Scientist: What is the target?

Colleague: An AlpA family phage regulatory protein from Burkholderiales, possibly just one domain of it. The site spans its C-terminal helix and a neighboring loop. All structures and outcomes here are computational predictions, with no assay behind them.

Scientist: The target sequence is MLDLKDALLRIDVVKQATGLSRATIYRRMKTNDFPAPCRLSARCSRWPAESIRNWIQAQRSLAESV

Our starting nanobody, numbered sequentially along the chain, is QVQLQESGGGSVQPGGSLTLSCAASGYTYTISSMGWFRQAPGKENEGVAAINLYTGKTTYADSVKGRFTISRDNAKDTVYLRMNSLKPEDTAIYYCASALFDIRTNKATIYWGQGTQVTVSS

A model of the two together, with the target as the first chain:
Amino acid sequence: MLDLKDALLRIDVVKQATGLSRATIYRRMKTNDFPAPCRLSARCSRWPAESIRNWIQAQRSLAESV
Amino acid sequence: QVQLQESGGGSVQPGGSLTLSCAASGYTYTISSMGWFRQAPGKENEGVAAINLYTGKTTYADSVKGRFTISRDNAKDTVYLRMNSLKPEDTAIYYCASALFDIRTNKATIYWGQGTQVTVSS
């Protein structure tokens, strides 16, 4: 069984998981309102799955407790 | 550190109305959502209402639907809880909460206010 909690997500997966456009993701990164990617190279960025999950939790956690 | 300041609590007769407010300050990152929780004497803390500050989506406890409305002031990170048709069962300490994503720790963090008393009685 693969443990995917350490997975590094491509932008297409991040868009699907968050519902945000690419443009919105990069705009929010510039204002420190979205997780920073890991840089695999100068042209290859990936997002840790845990970071994306934690960002989503901040959006939803209070509603889930209601 | 995020600081939450509640106001608007007080005493009111059954059927009356109150509006609570909660102002957030001291944050360095965008607050993702805010909400209201309450604790009545001898009871556990319960969620009352929440609002996502990005989408505007609201969620309400069944016991307050149709009577309470959560809203926000976009010019300030302030949320309101308008409470109508108040009942004795609504008597509680009401706490404001905020959730944000802290980029420094890579974690969702919840901050709480000090609480404001709402009393509904004759």

What does S32->A/M34->I/A97->V do to the nanobody?

Colleague: Predicted binding is about unchanged, so the parent sequence stays. Binder A32 still lies against target A58 and Q59 but loses serine's hydrogen bond to Q59. I34 grazes target L62 and V97 rests against it, like their predecessors. That hydrogen bond seems dispensable here.

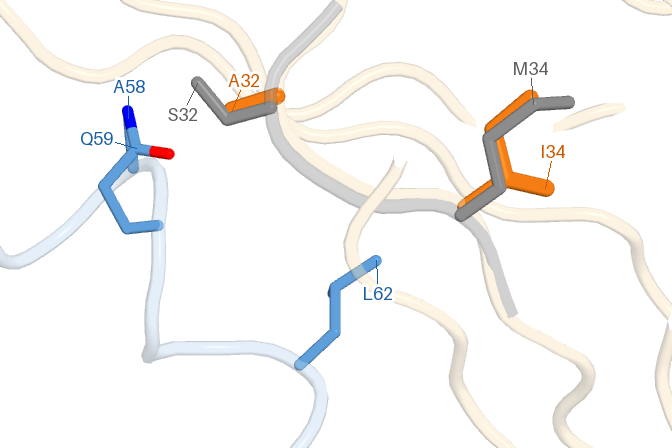
S32->A/M34->I near target A58, Q59 and L62, with old side chains gray, new ones orange and target residues blue. Only one of the repeated predictions is pictured each time, with dashes for its possible hydrogen bonds; the discussion ignores those that don't recur across predictions.

Scientist: And L100->G/F101->L/I103->S, all in CDR3?

Colleague: That mutant is a poorer predicted binder, with no reliable placement. In the parent sequence, F101 sits against target P35, N54 and W55, and I103 against target N32. Rings suit proline and tryptophan neighbors, so losing the phenylalanine may be costly.

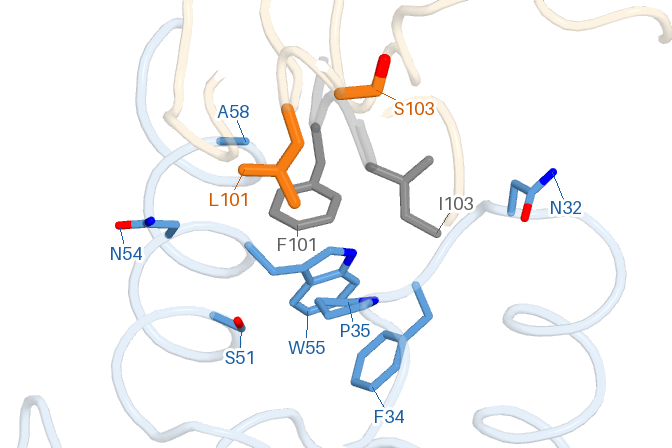
F101->L/I103->S near target N32, P35, N54 and W55.

Scientist: What about S33->T/F101->W/A108->L?

Colleague: It comes out far behind in the prediction, and its pose is uncertain. Binder S33 originally hydrogen-bonds to the backbone of target A58, while A108 lies against target Q57 and A58. All three replacements are larger, so crowding is plausible.

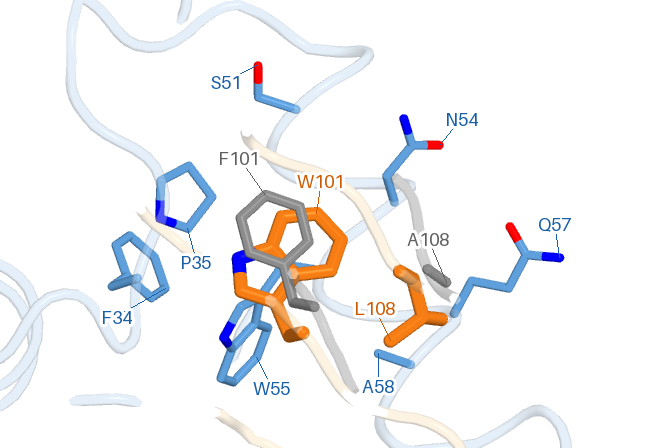
F101->W/A108->L overlaid on the parent pose, near target P35, W55, Q57 and A58.

Scientist: How does S32->K/A97->E/F101->L/I103->Y fare?

Colleague: It is expected to be a much weaker binder. No dependable structure emerges, but it removes the F101 ring and puts a charge where A97 meets target L62. A leucine offers glutamate no polar partner.

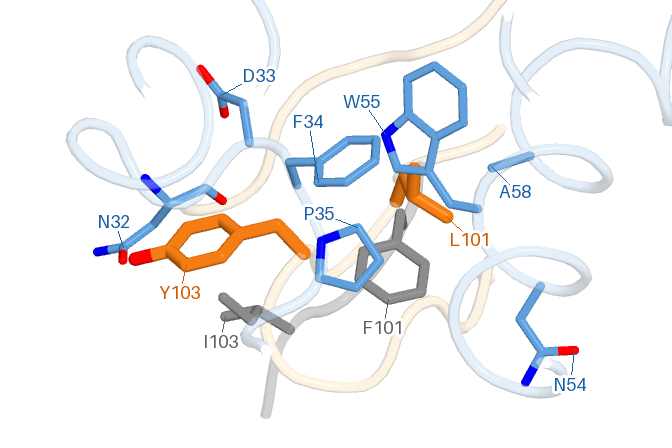
I103->Y/F101->L overlaid on the parent pose, near target N32, P35 and W55.

Scientist: Take T59->S/A97->S/I103->L.

Colleague: These are predicted to destabilize the complex greatly, leaving the pose unresolved. Binder T59 loses a methyl beside target A63 and V66, and position 97 turns polar beside target L62. Both could erode nonpolar contact, though that hardly explains so large a drop.

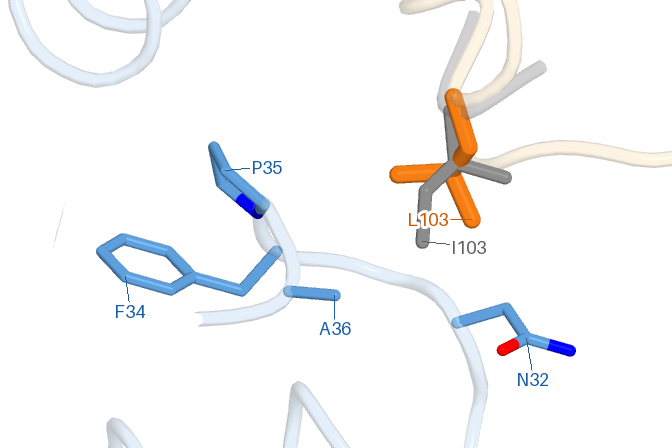
I103->L near target N32, F34 and P35.

Scientist: What happens with S32->G/A99->L/F101->E?

Colleague: The mutant is a far poorer predicted binder and cannot be placed with confidence. Binder A99 normally touches target L62, where leucine may not fit. Glycine removes the side chain facing target Q59, and glutamate seems ill suited to target P35 and W55.

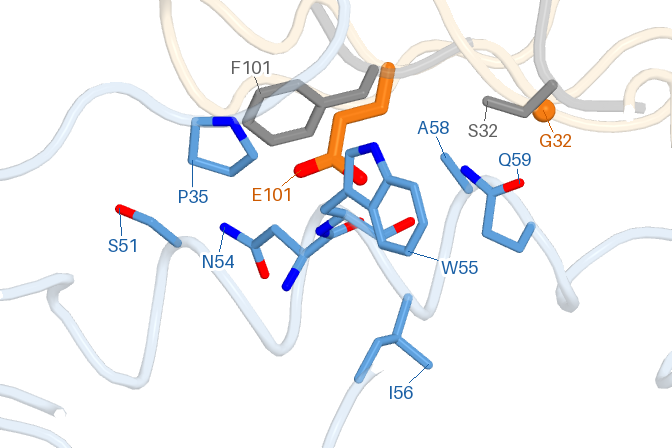
F101->E/S32->G overlaid on the parent pose, near target P35, W55, A58 and Q59.

Scientist: And S33->N/G35->R/F101->R?

Colleague: It falls far behind in the prediction, without a trustworthy pose. Binder G35 only skims target L62, and arginine there adds bulk and charge near a nonpolar surface. F101's ring and S33's hydroxyl also go, so the cause is ambiguous.

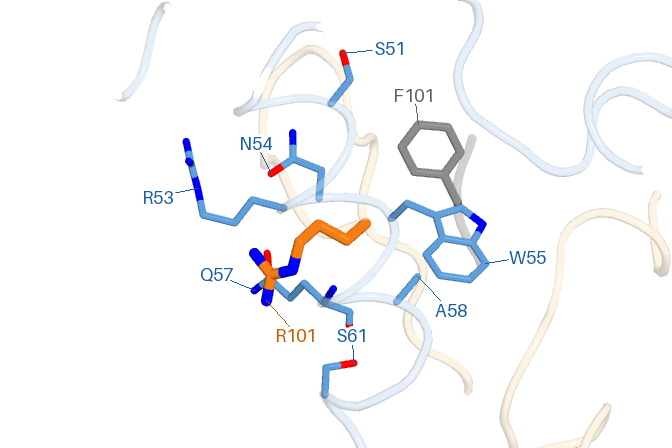
F101->R overlaid on the parent pose, near target N54, W55 and A58.

Scientist: What of T59->Q/L100->V/I103->G?

Colleague: It comes out level in the prediction and is not carried forward. Binder Q59 keeps threonine's contacts with target A63 and V66, while V100 has no steady partner. G103 trades side-chain contact with target N32 for a backbone-to-backbone hydrogen bond. Binder R104 also reaches N32, and F101 gains target F34, perhaps compensating for the missing isoleucine.

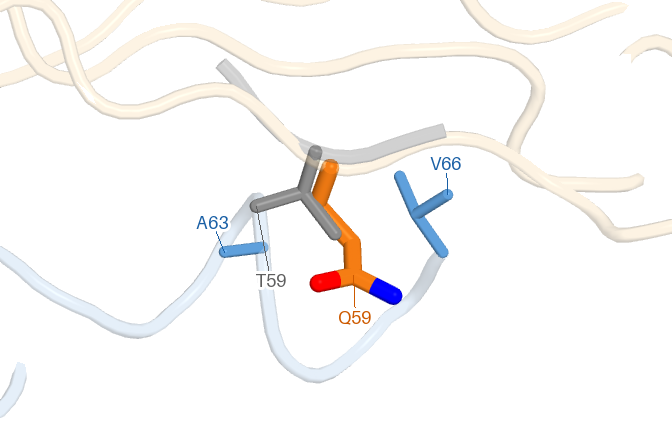
T59->Q near target A63 and V66.

Scientist: How about S32->D/A50->T/A108->I?

Colleague: Expect a much weaker binder, with no clear pose. Binder A50 lies against target L62 and A63, and A108 against target Q57 and A58. Branched side chains may crowd those contacts, while aspartate brings charge against A58.

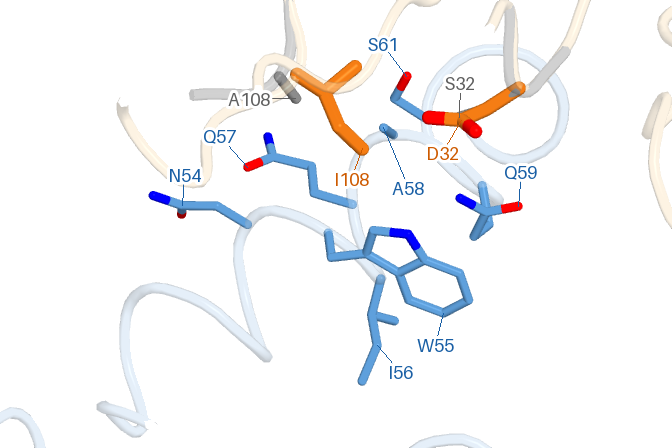
A108->I/S32->D overlaid on the parent pose, near target Q57, A58 and Q59.

Scientist: What does Y29->S/S33->A/N106->G give?

Colleague: A far poorer predicted binder, whose placement is unreliable. In the parent sequence, Y29 touches target N32, S33 bonds to target A58, and N106 hydrogen-bonds to target S51 and, through its backbone, N54. Glycine removes the amide and may loosen CDR3, but any of these losses could matter.

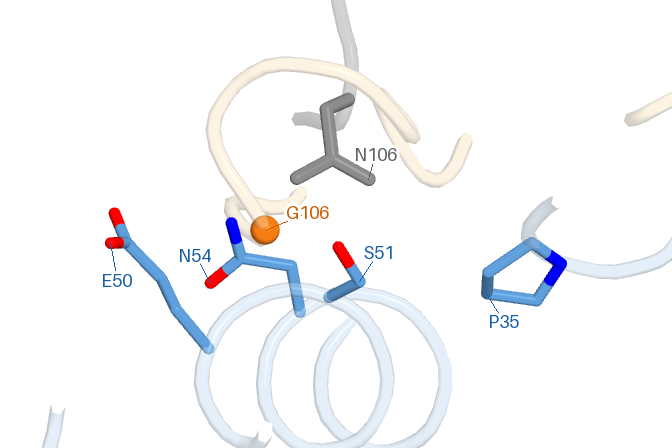
N106->G overlaid on the parent pose, near target S51 and N54.

Scientist: And Y29->H/S98->L/L100->F/I110->P?

Colleague: That comes out behind in the prediction, with an uncertain pose. Binder S98 and L100 make only marginal contacts, whereas Y29 meets target N32 and I110 meets target L62. Proline could sacrifice the L62 contact and distort the base of CDR3.

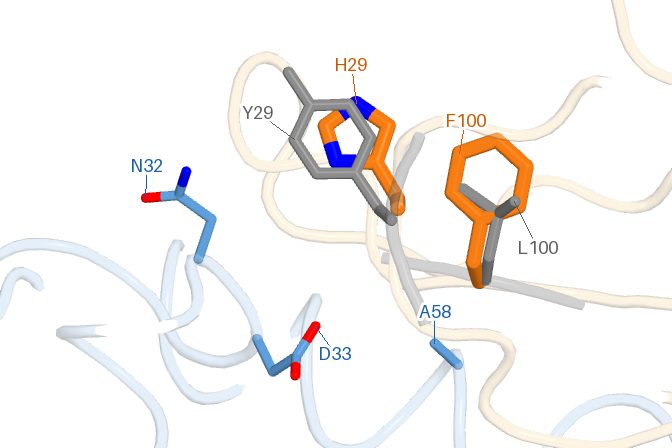
Y29->H/L100->F overlaid on the parent pose, near target N32, D33 and A58.

Scientist: What about N52->D/L100->T/I103->V?

Colleague: It is a better predicted binder and becomes the parent sequence. V103 keeps the contact with target N32 using less bulk, and T100 still grazes target A58. D52 loses asparagine's hydrogen bond to the backbone of target Q59. Binder T30 gains a bond to N32's backbone but loses one to target D33, A99 gains A58, and Y29 leaves N32. The contacts single out no cause.

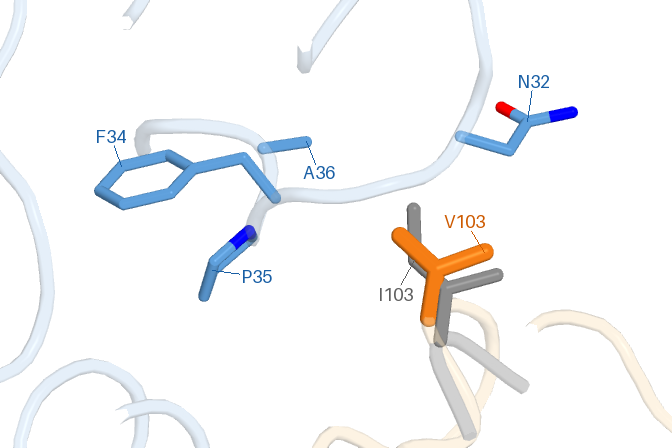
I103->V near target N32, F34 and P35.

Scientist: How does G35->Q/T100->S/F101->L do?

Colleague: It is predicted to destabilize the complex severely, and no convincing pose remains. Glutamine adds polar bulk near target L62, and leucine cannot offer target P35 and W55 a flat aromatic face. T100 has little contact to lose.

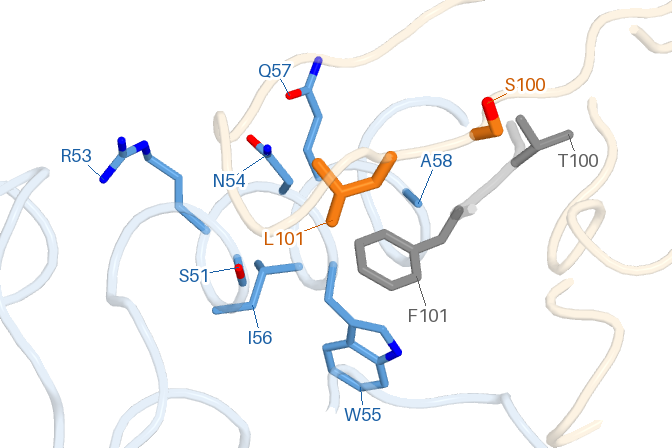
F101->L/T100->S overlaid on the parent pose, near target N54, W55 and A58.

Scientist: Take T30->N/S32->W/A99->Y.

Colleague: This is expected to be a far weaker binder, with doubtful placement. Binder T30's hydroxyl bonds to target N32 and D33, a geometry asparagine may miss. Binder S32 and A99 both adjoin target A58, where two large rings could collide with the helix.

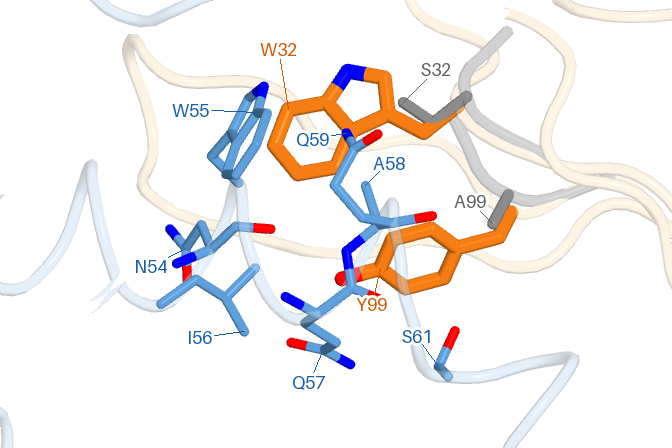
S32->W/A99->Y overlaid on the parent pose, near target W55, A58 and Q59.

Scientist: And F101->K/K107->N/A108->N?

Colleague: The prediction puts it far behind and leaves its pose unsettled. Binder K107 only brushes target N54, so the likelier costs are losing F101's ring and enlarging A108, which now lies against target N54 and A58.

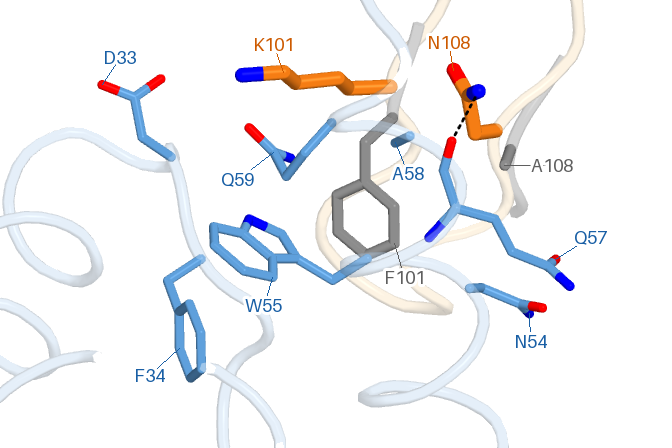
F101->K/A108->N near target N54, W55 and A58.

Scientist: What does T30->S/S32->L/S98->D do?

Colleague: It is predicted to stabilize the complex and is the new parent sequence. Binder L32 gives up the hydrogen bond to target Q59, retains contact with A58 and Q59, and reaches W55, a natural partner for leucine. That added nonpolar contact may help, though it is not isolated. Binder S30 keeps both hydrogen bonds and settles against target D33, while D98 remains peripheral. Binder D52 gains a bond to Q59, and A97 loses target L62.

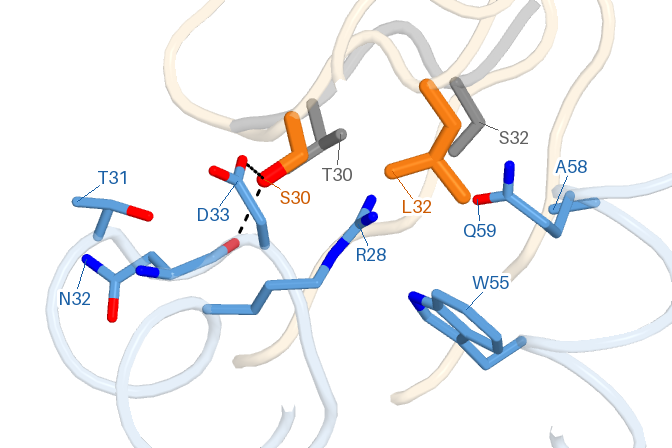
S32->L/T30->S near target N32, D33, W55, A58 and Q59.

Scientist: What about Y54->G/A99->V/T100->S/A108->V?

Colleague: It is a much poorer predicted binder, lacking a reliable pose. Glycine removes the binder's Y54 ring from target R28, and arginines often pair well with rings. The valines may also crowd the helix around target A58.

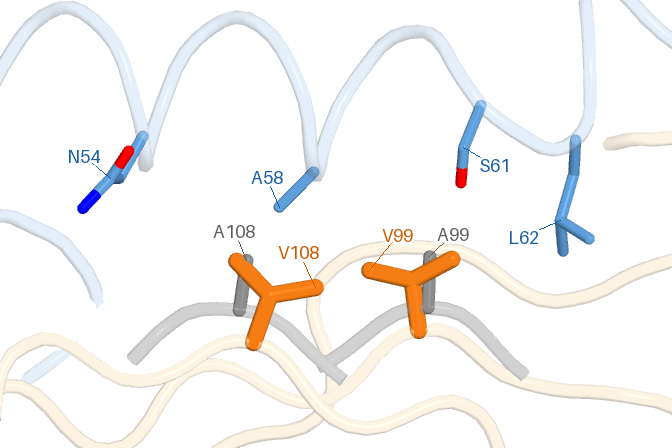
A99->V/A108->V near target N54, A58 and L62.

Scientist: And Y29->S/S33->A/T55->D/A108->G?

Colleague: This comes out ahead in the prediction and is carried forward. Binder positions 29 and 55 have no steady contact before or after, and position 33 stays marginal. G108 gives up alanine's contact with target N54 and just grazes A58. It may ease the fit, but the contacts don't explain the gain. Y29->S/S33->A also appears in the mutant with N106->G, which casts suspicion on losing N106, although the parent sequences differ.

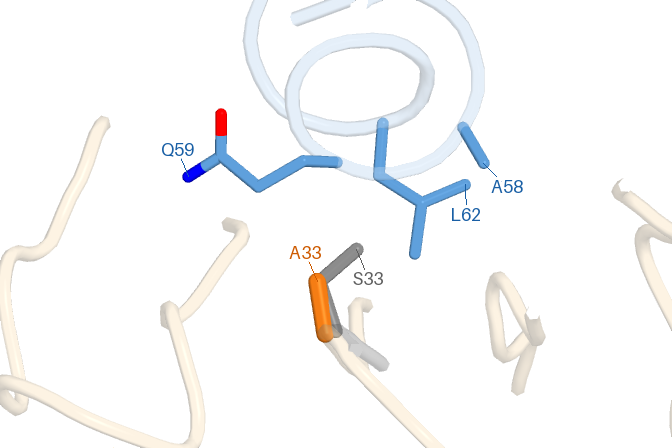
S33->A near target A58, Q59 and L62.

Scientist: Which design is best overall?

Colleague: That one, a far better predicted binder than the start, with a confidently modelled interface. Its sequence is QVQLQESGGGSVQPGGSLTLSCAASGYTSSILAMGWFRQAPGKENEGVAAIDLYDGKTTYADSVKGRFTISRDNAKDTVYLRMNSLKPEDTAIYYCADATFDVRTNKGTIYWGQGTQVTVSS

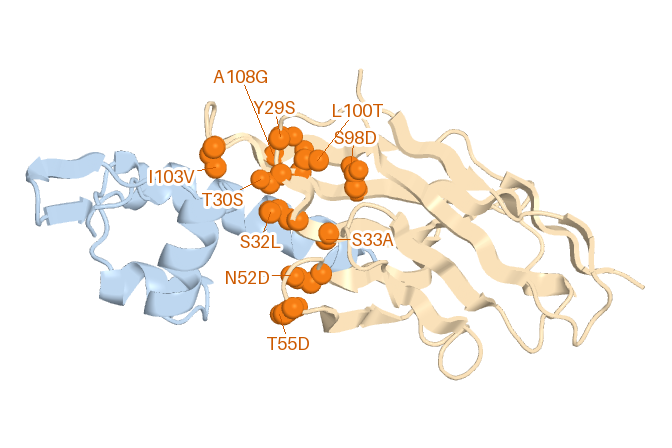
The final complex, target pale blue and binder pale orange, with side chains that differ from the start as orange spheres.

Scientist: So what does this target want from a binder?

Colleague: The predictions favor nonpolar cover along its C-terminal helix: binder F101 against target P35, N54 and W55, L32 against W55, A58 and Q59, and F37, A50, A99 and I110 around L62. Around that, they favor a small hydroxyl at binder position 30 for target N32 and D33, and a compact V103 beside N32. Binder D52 bonds to target Q59, N106 meets target S51 and N54, and Y54 lies against target T24 and R28 while bonding to R27.

They disfavor replacing F101, enlarging positions 35, 50, 99 or 108, and putting charge or a large ring at binder position 32. Every such mutant comes out behind, though each carries several substitutions, so these remain inferences.